Student: The target is a bacterial rubrerythrin family protein, with this sequence: MMDIALSRITDQSIQLELNTAQLYFLFHRVFPEHKAFWWALHIEENNHAALIRSAREHFVPTGRFPTDLLSSRLRELEETNANILALTGKYQRTPPTEEDAFNAALGLEASIGEIHFQQFMDKEEGSSLHKIFQRLNRDDKNHASRIRAYMDRHGIPVREDGLSSGPG

The starting design is a 75-residue minibinder: SEKEEREEFLKSLKKSIKKEVKKYIRNFLSIEDLDDEEKKDVKKSAKKIAKIIYEILEIVIELEEEEEEEEEEEQ

Modelled complex:
Amino acid sequence: MMDIALSRITDQSIQLELNTAQLYFLFHRVFPEHKAFWWALHIEENNHAALIRSAREHFVPTGRFPTDLLSSRLRELEETNANILALTGKYQRTPPTEEDAFNAALGLEASIGEIHFQQFMDKEEGSSLHKIFQRLNRDDKNHASRIRAYMDRHGIPVREDGLSSGPG
Amino acid sequence: SEKEEREEFLKSLKKSIKKEVKKYIRNFLSIEDLDDEEKKDVKKSAKKIAKIIYEILEIVIELEEEEEEEEEEEQ
């Protein structure tokens, strides 16, 4: 029972990182003037997926999986994944504006799964195992602040309700 | 005997890490249309992940052995 719940949470969390990576790869192709920025985030989201998958494979069987690495809110993770896939499909048919893409990325980095992952990586107090995971992710974090800083440098407006769901 | 057990465990973990890295590279490259520089970046990132995970897992094993020793002493 508990193993099945953790298995579903890790599956959805891995899928969330991979779906986000796919959206950032789309932006990498759509915006050649921002190619290096989106490429870096694409790589880092794939790294997050690999980290979660590795942690599942090697720490779940031993009971040492850091349970606070991932959100336990399965329904919200599933909804976030559905929203990312819908957004990617929309933007494959109708390429986004620059403002739309960057604000969509800010919204995704504020999602329950990404926020929870970032909070784990920012924790100053924790076990030696927590510190090991934080060291592994050292160069691949702070996506929301990096997106905001990049938007500021390029004059791209931040929308306050970028996370608001519209009709889908 | 303990040394042999640790060496066998570490070999198993190293093999598992290599398998994960190969899965990462294969899956990543099979769905992406990448230029040569981007392909090199993927391989560099995969090597970085493998090295860091390998080193971290060695440290974690040492910490777990220390925990087991402490629990046995308390019993």

How does it sit on the target?

Tutor: Every structure and outcome here is a computed prediction, and none is measured. Two binder helices lie against a mostly helical surface. On the first, Glu20 pairs with target Arg53, Tyr24 hydrogen-bonds to target Asn47, and Phe28 rests against target Trp39 and its neighbours. The connecting loop brings Leu34 to target Phe25 and Trp39. The second helix runs from target Trp39 past Asn47 and Phe59 to Arg64.

Student: What does p.Ile49Lys do?

Tutor: It scores far below the starting design, which remains the incumbent. Ile49, in the second helix, lies against target Asn47, whereas the lysine variant cannot be placed reliably. A charged side chain is probably costly in a spot partly shielded from water.

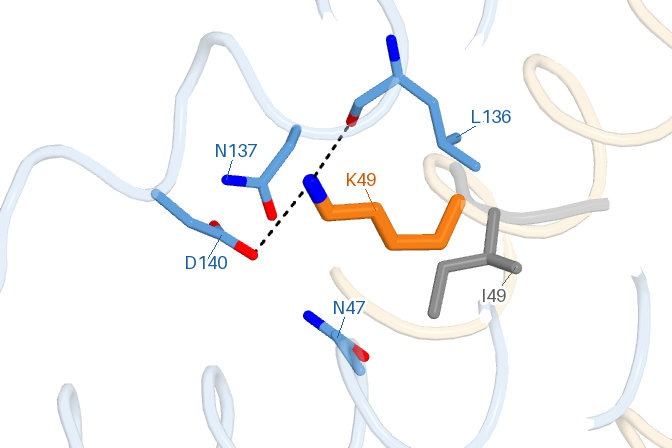
The p.Ile49Lys edit near target Asn47, Leu136 and Asp140, with the old side chain gray, the new one orange and target residues blue. Each close-up shows one of several predicted models, with close polar atoms joined by dashes; the text goes by what most predictions agree on, which may be fewer bonds.

Student: How does p.Glu20Arg fare?

Tutor: It is predicted to weaken binding. Glu20 forms a salt bridge with target Arg53, and with arginine the binder's position becomes uncertain. Reversing the charge likely turns an attraction into a repulsion.

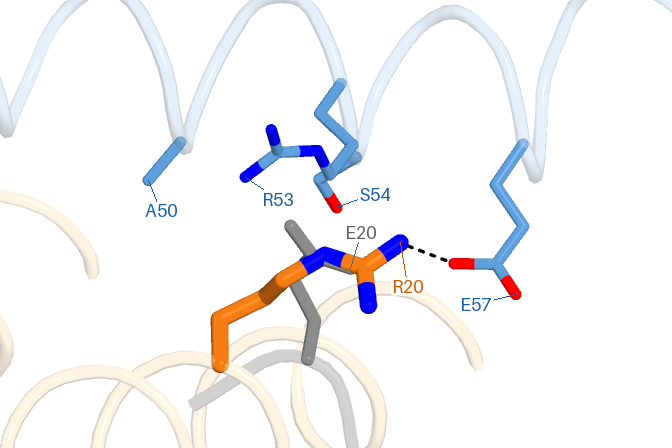
The p.Glu20Arg edit beside target Arg53, Ser54 and Glu57.

Student: And p.Asp41Val?

Tutor: That scores below the incumbent. Asp41, in the second helix, both touches and hydrogen-bonds to target Trp39. No dependable arrangement emerges with valine, plausibly because its side chain cannot accept that bond.

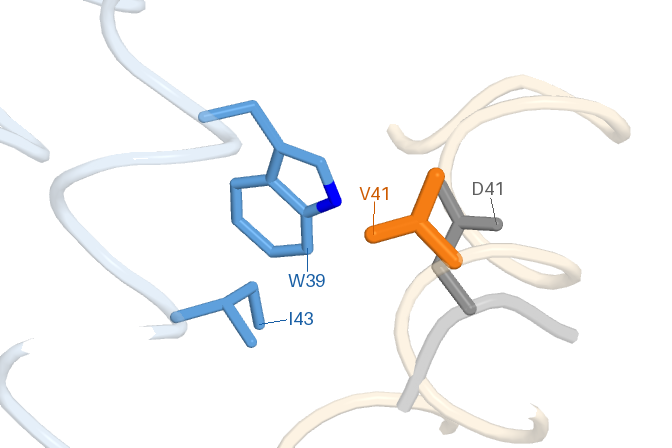
The p.Asp41Val edit with target Trp39 and Ile43.

Student: What about p.Arg26Met + p.Asp33Glu?

Tutor: The pair scores about level with the incumbent and is not kept. Binder position 26, in the first helix, has no lasting target contact with either residue. In the loop, Asp33 forms a salt bridge with target Arg29 that Glu33 does not maintain, which suggests the bridge is dispensable.

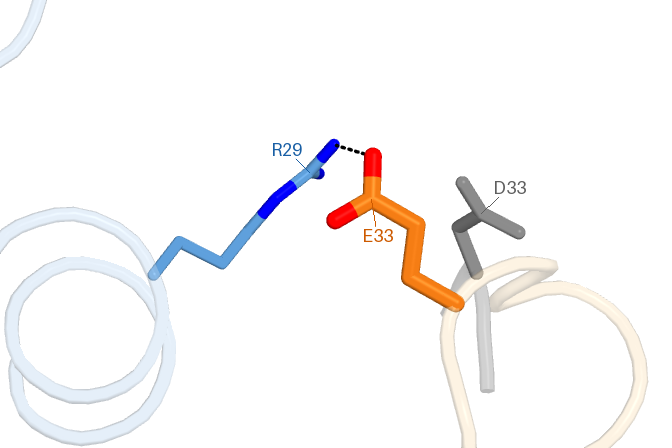
The p.Asp33Glu edit next to target Arg29.

Student: What happens with p.Tyr24Thr?

Tutor: Binding is predicted to weaken. Tyr24 leans on target Asn46 and hydrogen-bonds to Asn47, while the threonine variant has no clear placement. Threonine also carries a hydroxyl, but is probably too short to do either job.

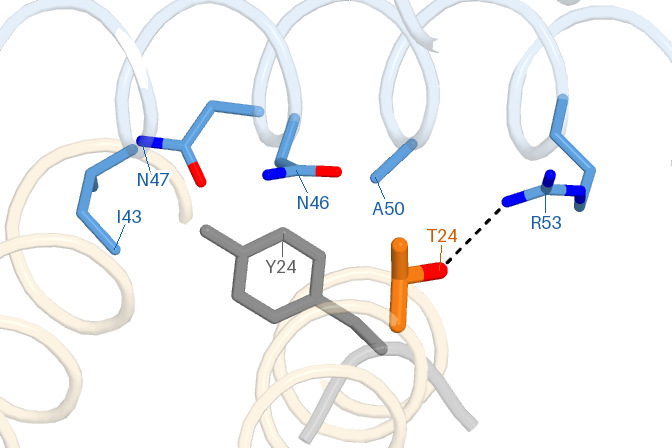
The p.Tyr24Thr edit near target Asn46 and Asn47.

Student: How about p.Leu34Gly + p.Glu64Leu?

Tutor: This variant scores far below the incumbent. Leu34 covers target Phe25 and Trp39, and Glu64, in the second helix, pairs with target Arg64. With both replaced, the docking is uncertain. Glycine removes a nonpolar side chain and leucine removes a charge, so either could contribute.

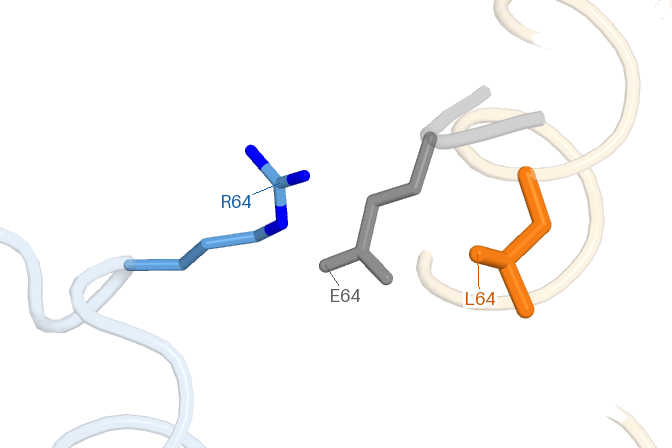
The p.Glu64Leu edit near target Arg64, with the variant laid onto the earlier design's pose.

Student: What does p.Ser45Asn do?

Tutor: It is predicted to strengthen binding and becomes the incumbent. Ser45, in the second helix, hydrogen-bonds to target Asn47. Asparagine keeps that bond and also reaches target Ile43, so the longer side chain seems to fill space without giving up its polar partner.

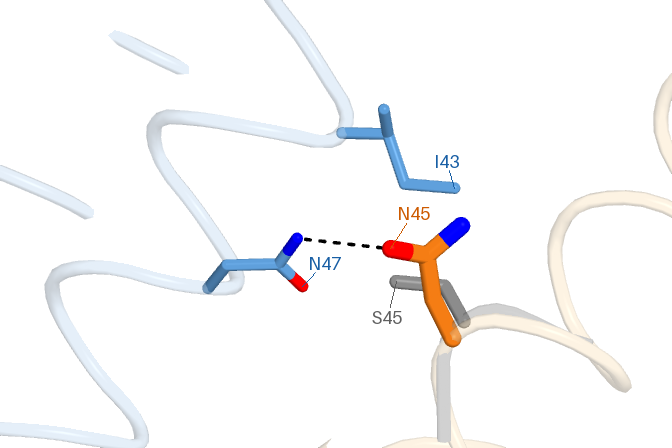
The p.Ser45Asn edit with target Ile43 and Asn47.

Student: And p.Phe28Met + p.Ile49Asp?

Tutor: Together they score far below the new incumbent. Phe28 nestles among target Trp39, His42, Ile43 and Asn46, while Ile49 touches target Asn47 and Ala50. The variant yields no trustworthy complex. Losing the ring and burying a charge are both plausible causes, but they cannot be separated here.

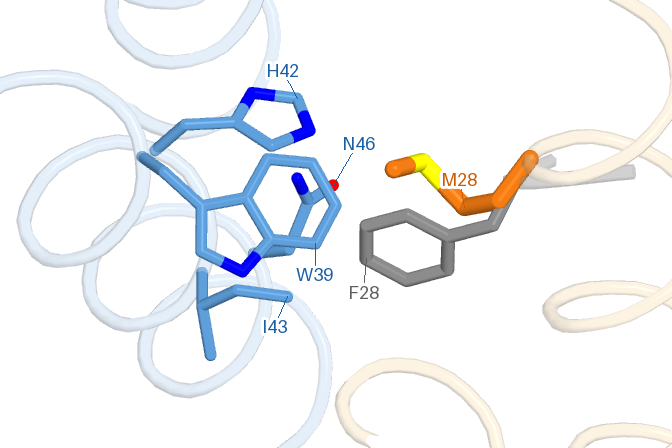
The p.Phe28Met edit among target Trp39, His42, Ile43 and Asn46.

Student: How does p.Ile53Leu fare?

Tutor: It is predicted to weaken binding greatly. Ile53, in the second helix, only grazes target Ser54 and His58, and leucine sits more fully against Ser54. Meanwhile binder Ile49 loses target Ala50, and binder Ile56 trades target His58 for Ile132. The different branching may disturb the neighbours' fit, though these shifts hardly explain so large a drop.

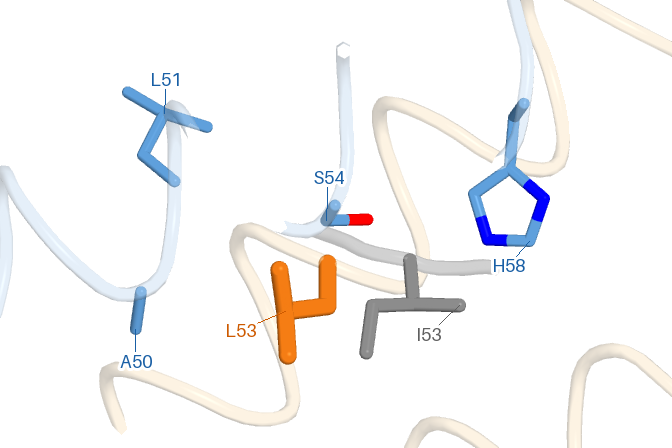
The p.Ile53Leu edit near target Ala50, Ser54 and His58.

Student: What about p.Leu13Gln?

Tutor: It scores below the incumbent. Leu13, in the first helix, makes no consistent target contact, and glutamine adds a hydrogen bond to target His58. That gain does not explain the result. Perhaps leucine helps hold the binder's own helices together.

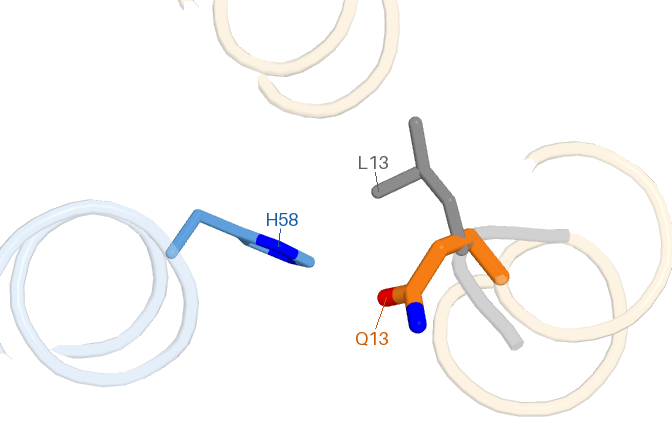
The p.Leu13Gln edit beside target His58.

Student: And p.Glu20Tyr?

Tutor: That one scores far below the incumbent. Tyrosine still touches target Arg53 but cannot form glutamate's salt bridge. Binder Glu55 also loses its bridge to target Arg135, although the second helix gains some packing. As with arginine, the likely lesson is that position 20 needs its negative charge.

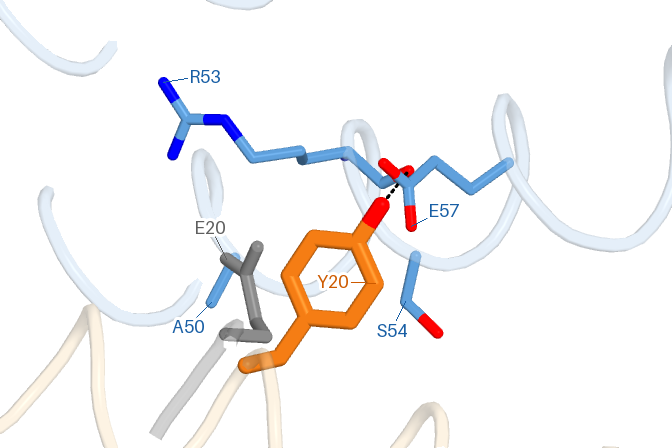
The p.Glu20Tyr edit with target Arg53, Ser54 and Glu57.

Student: What comes of p.Asp35Thr + p.Asn45Ser?

Tutor: The pair is predicted to weaken binding. In the loop, Thr35 lacks the salt bridge from Asp35 to target Lys35. Ser45 keeps the bond to target Asn47 but lets go of Ile43. Serine alone already scores below asparagine here, so the cost of the loop edit is unclear.

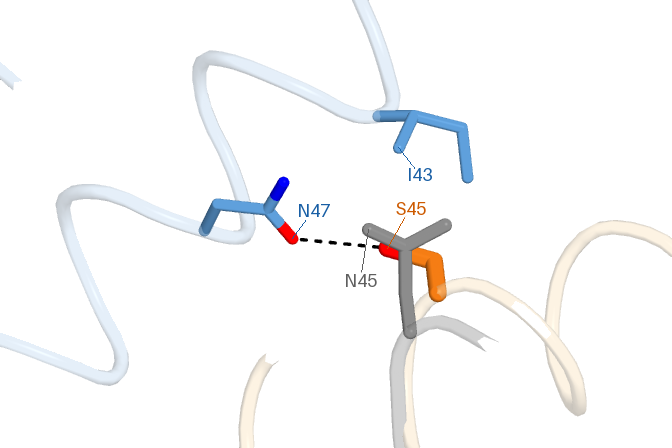
The p.Asn45Ser edit near target Ile43 and Asn47.

Student: How about p.Asp41Tyr?

Tutor: It scores far below the incumbent. Asp41 hydrogen-bonds to target Trp39 and here touches Ile43 too, while tyrosine leaves the binding mode unresolved. Taken with the valine variant, this suggests the site prefers a compact hydrogen-bond acceptor.

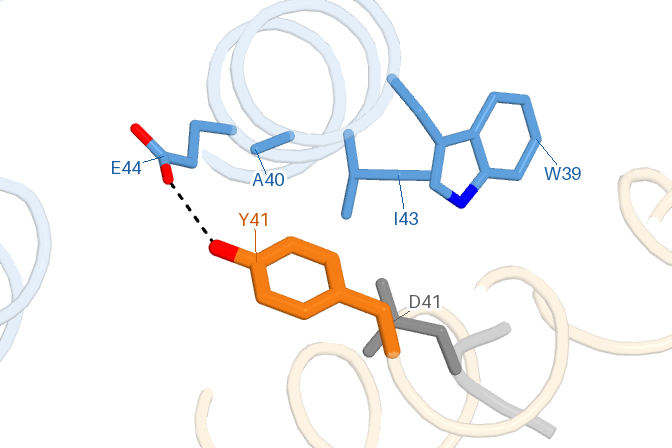
The p.Asp41Tyr edit beside target Trp39, Ile43 and Glu44.

Student: What does p.Ile56Thr do?

Tutor: Predicted binding weakens sharply. Ile56, in the second helix, lies against target Ser54, His58 and Phe59. Threonine retains the two rings but loses Ser54, and binder Glu20 loses its salt bridge with target Arg53. A smaller, more polar side chain probably fills this site poorly.

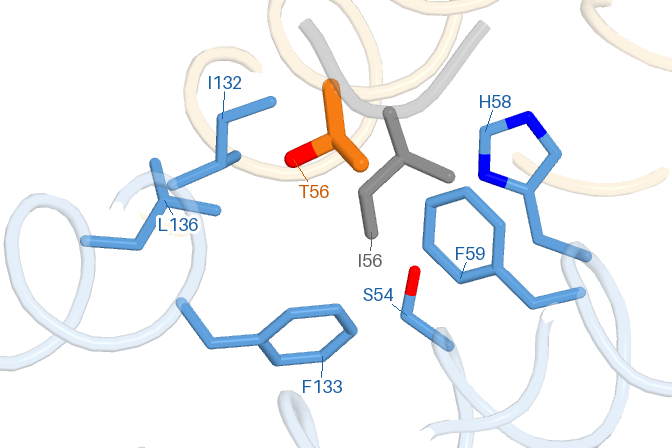
The p.Ile56Thr edit among target Ser54, His58 and Phe59.

Student: And p.Glu64Gln?

Tutor: Predicted binding is essentially unchanged, so the incumbent stays. In this design Glu64 only brushes target Arg64, and glutamine has no persistent contact. The charge appears to add little.

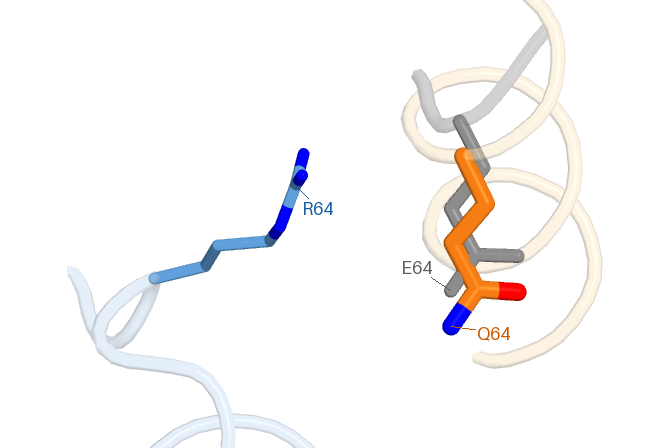
The p.Glu64Gln edit next to target Arg64.

Student: What about p.Ile53Val + p.Ile56Tyr?

Tutor: This variant scores above the incumbent, and both edits carry forward. Val53 skims target Ser54 and His58, much as isoleucine does. Tyr56 keeps target Ser54, His58 and Phe59, adds Ala55, Phe133 and Leu136, and hydrogen-bonds to the backbone of target Leu51. Its ring seems to fill a largely nonpolar pocket between target helices while its hydroxyl finds a partner. That points toward tyrosine, but no variant isolates either edit.

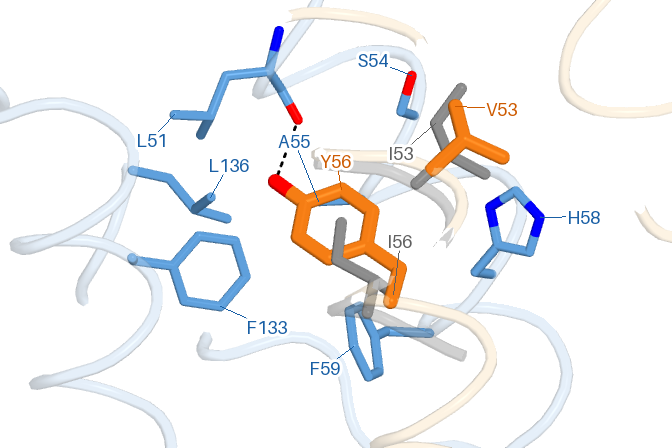
The p.Ile53Val + p.Ile56Tyr edits among target Leu51, Ser54, His58, Phe59, Phe133 and Leu136.

Student: How does p.Glu64Ile fare?

Tutor: It scores below the new incumbent. Glu64 lightly touches target Thr62 and Arg64, and isoleucine holds neither. Binder Tyr56 also shifts from target Leu136 to Leu129 and Ile132. Since glutamine is tolerated, the trouble may be a greasy side chain at an exposed edge, more than the lost charge.

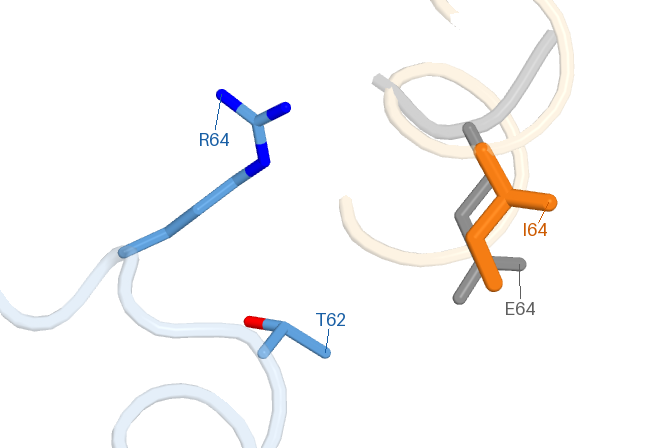
The p.Glu64Ile edit near target Thr62 and Arg64.

Student: What happens with p.Val60Asn?

Tutor: It is predicted to strengthen binding and is kept. Val60, in the second helix, rests on target His58 and Phe59. Asparagine stays against Phe59 and hydrogen-bonds to the target's His58 backbone, Thr62 and Arg64. An amide can both donate and accept, which likely suits the polar groups where this target helix gives way to a loop.

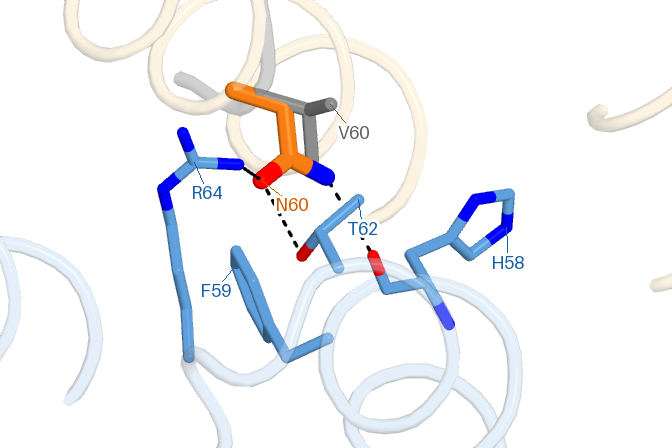
The p.Val60Asn edit with target His58, Phe59, Thr62 and Arg64.

Student: Which design is best overall?

Tutor: The one carrying p.Ser45Asn + p.Ile53Val + p.Ile56Tyr + p.Val60Asn. It scores far above the start, and its interface is predicted with confidence. Its sequence is: SEKEEREEFLKSLKKSIKKEVKKYIRNFLSIEDLDDEEKKDVKKNAKKIAKIVYEYLEINIELEEEEEEEEEEEQ

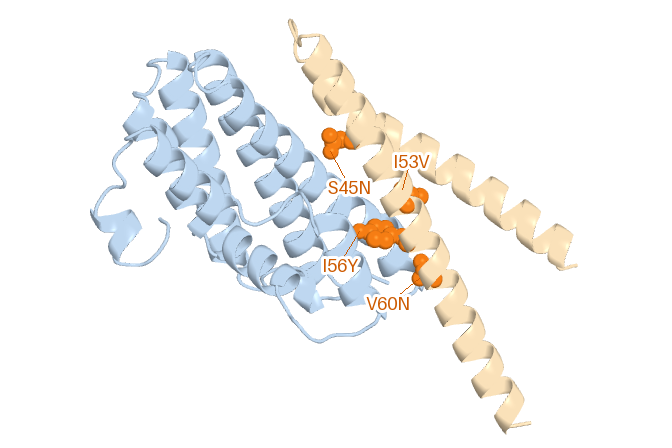
The whole final complex, with the target pale blue, the binder pale orange and side chains that differ from the start as orange spheres.

Student: So what does this target want from a binder?

Tutor: The predictions favor tyrosine at binder position 56, reaching toward target Phe59 and Phe133, together with valine at 53. They also favor asparagines that combine packing with hydrogen bonds: one at 45 for target Ile43 and Asn47, and one at 60 for target His58, Thr62 and Arg64.

Worth keeping are Glu20 opposite target Arg53, Tyr24 at target Asn47, Asp41 at target Trp39, and a nonpolar Ile49. Binder Phe28 and Leu34 cover the aromatic patch around target Trp39, though their importance is inferred only from contacts and paired edits.

In the binder, the predictions disfavor a charge at 49, replacing the acids at 20 or 41, shrinking 24 or 56 to threonine, leucine at 53, glutamine at 13 and a nonpolar residue at 64. They favor new contacts that add to the existing fit while preserving the charged and polar pairings that appear to anchor it.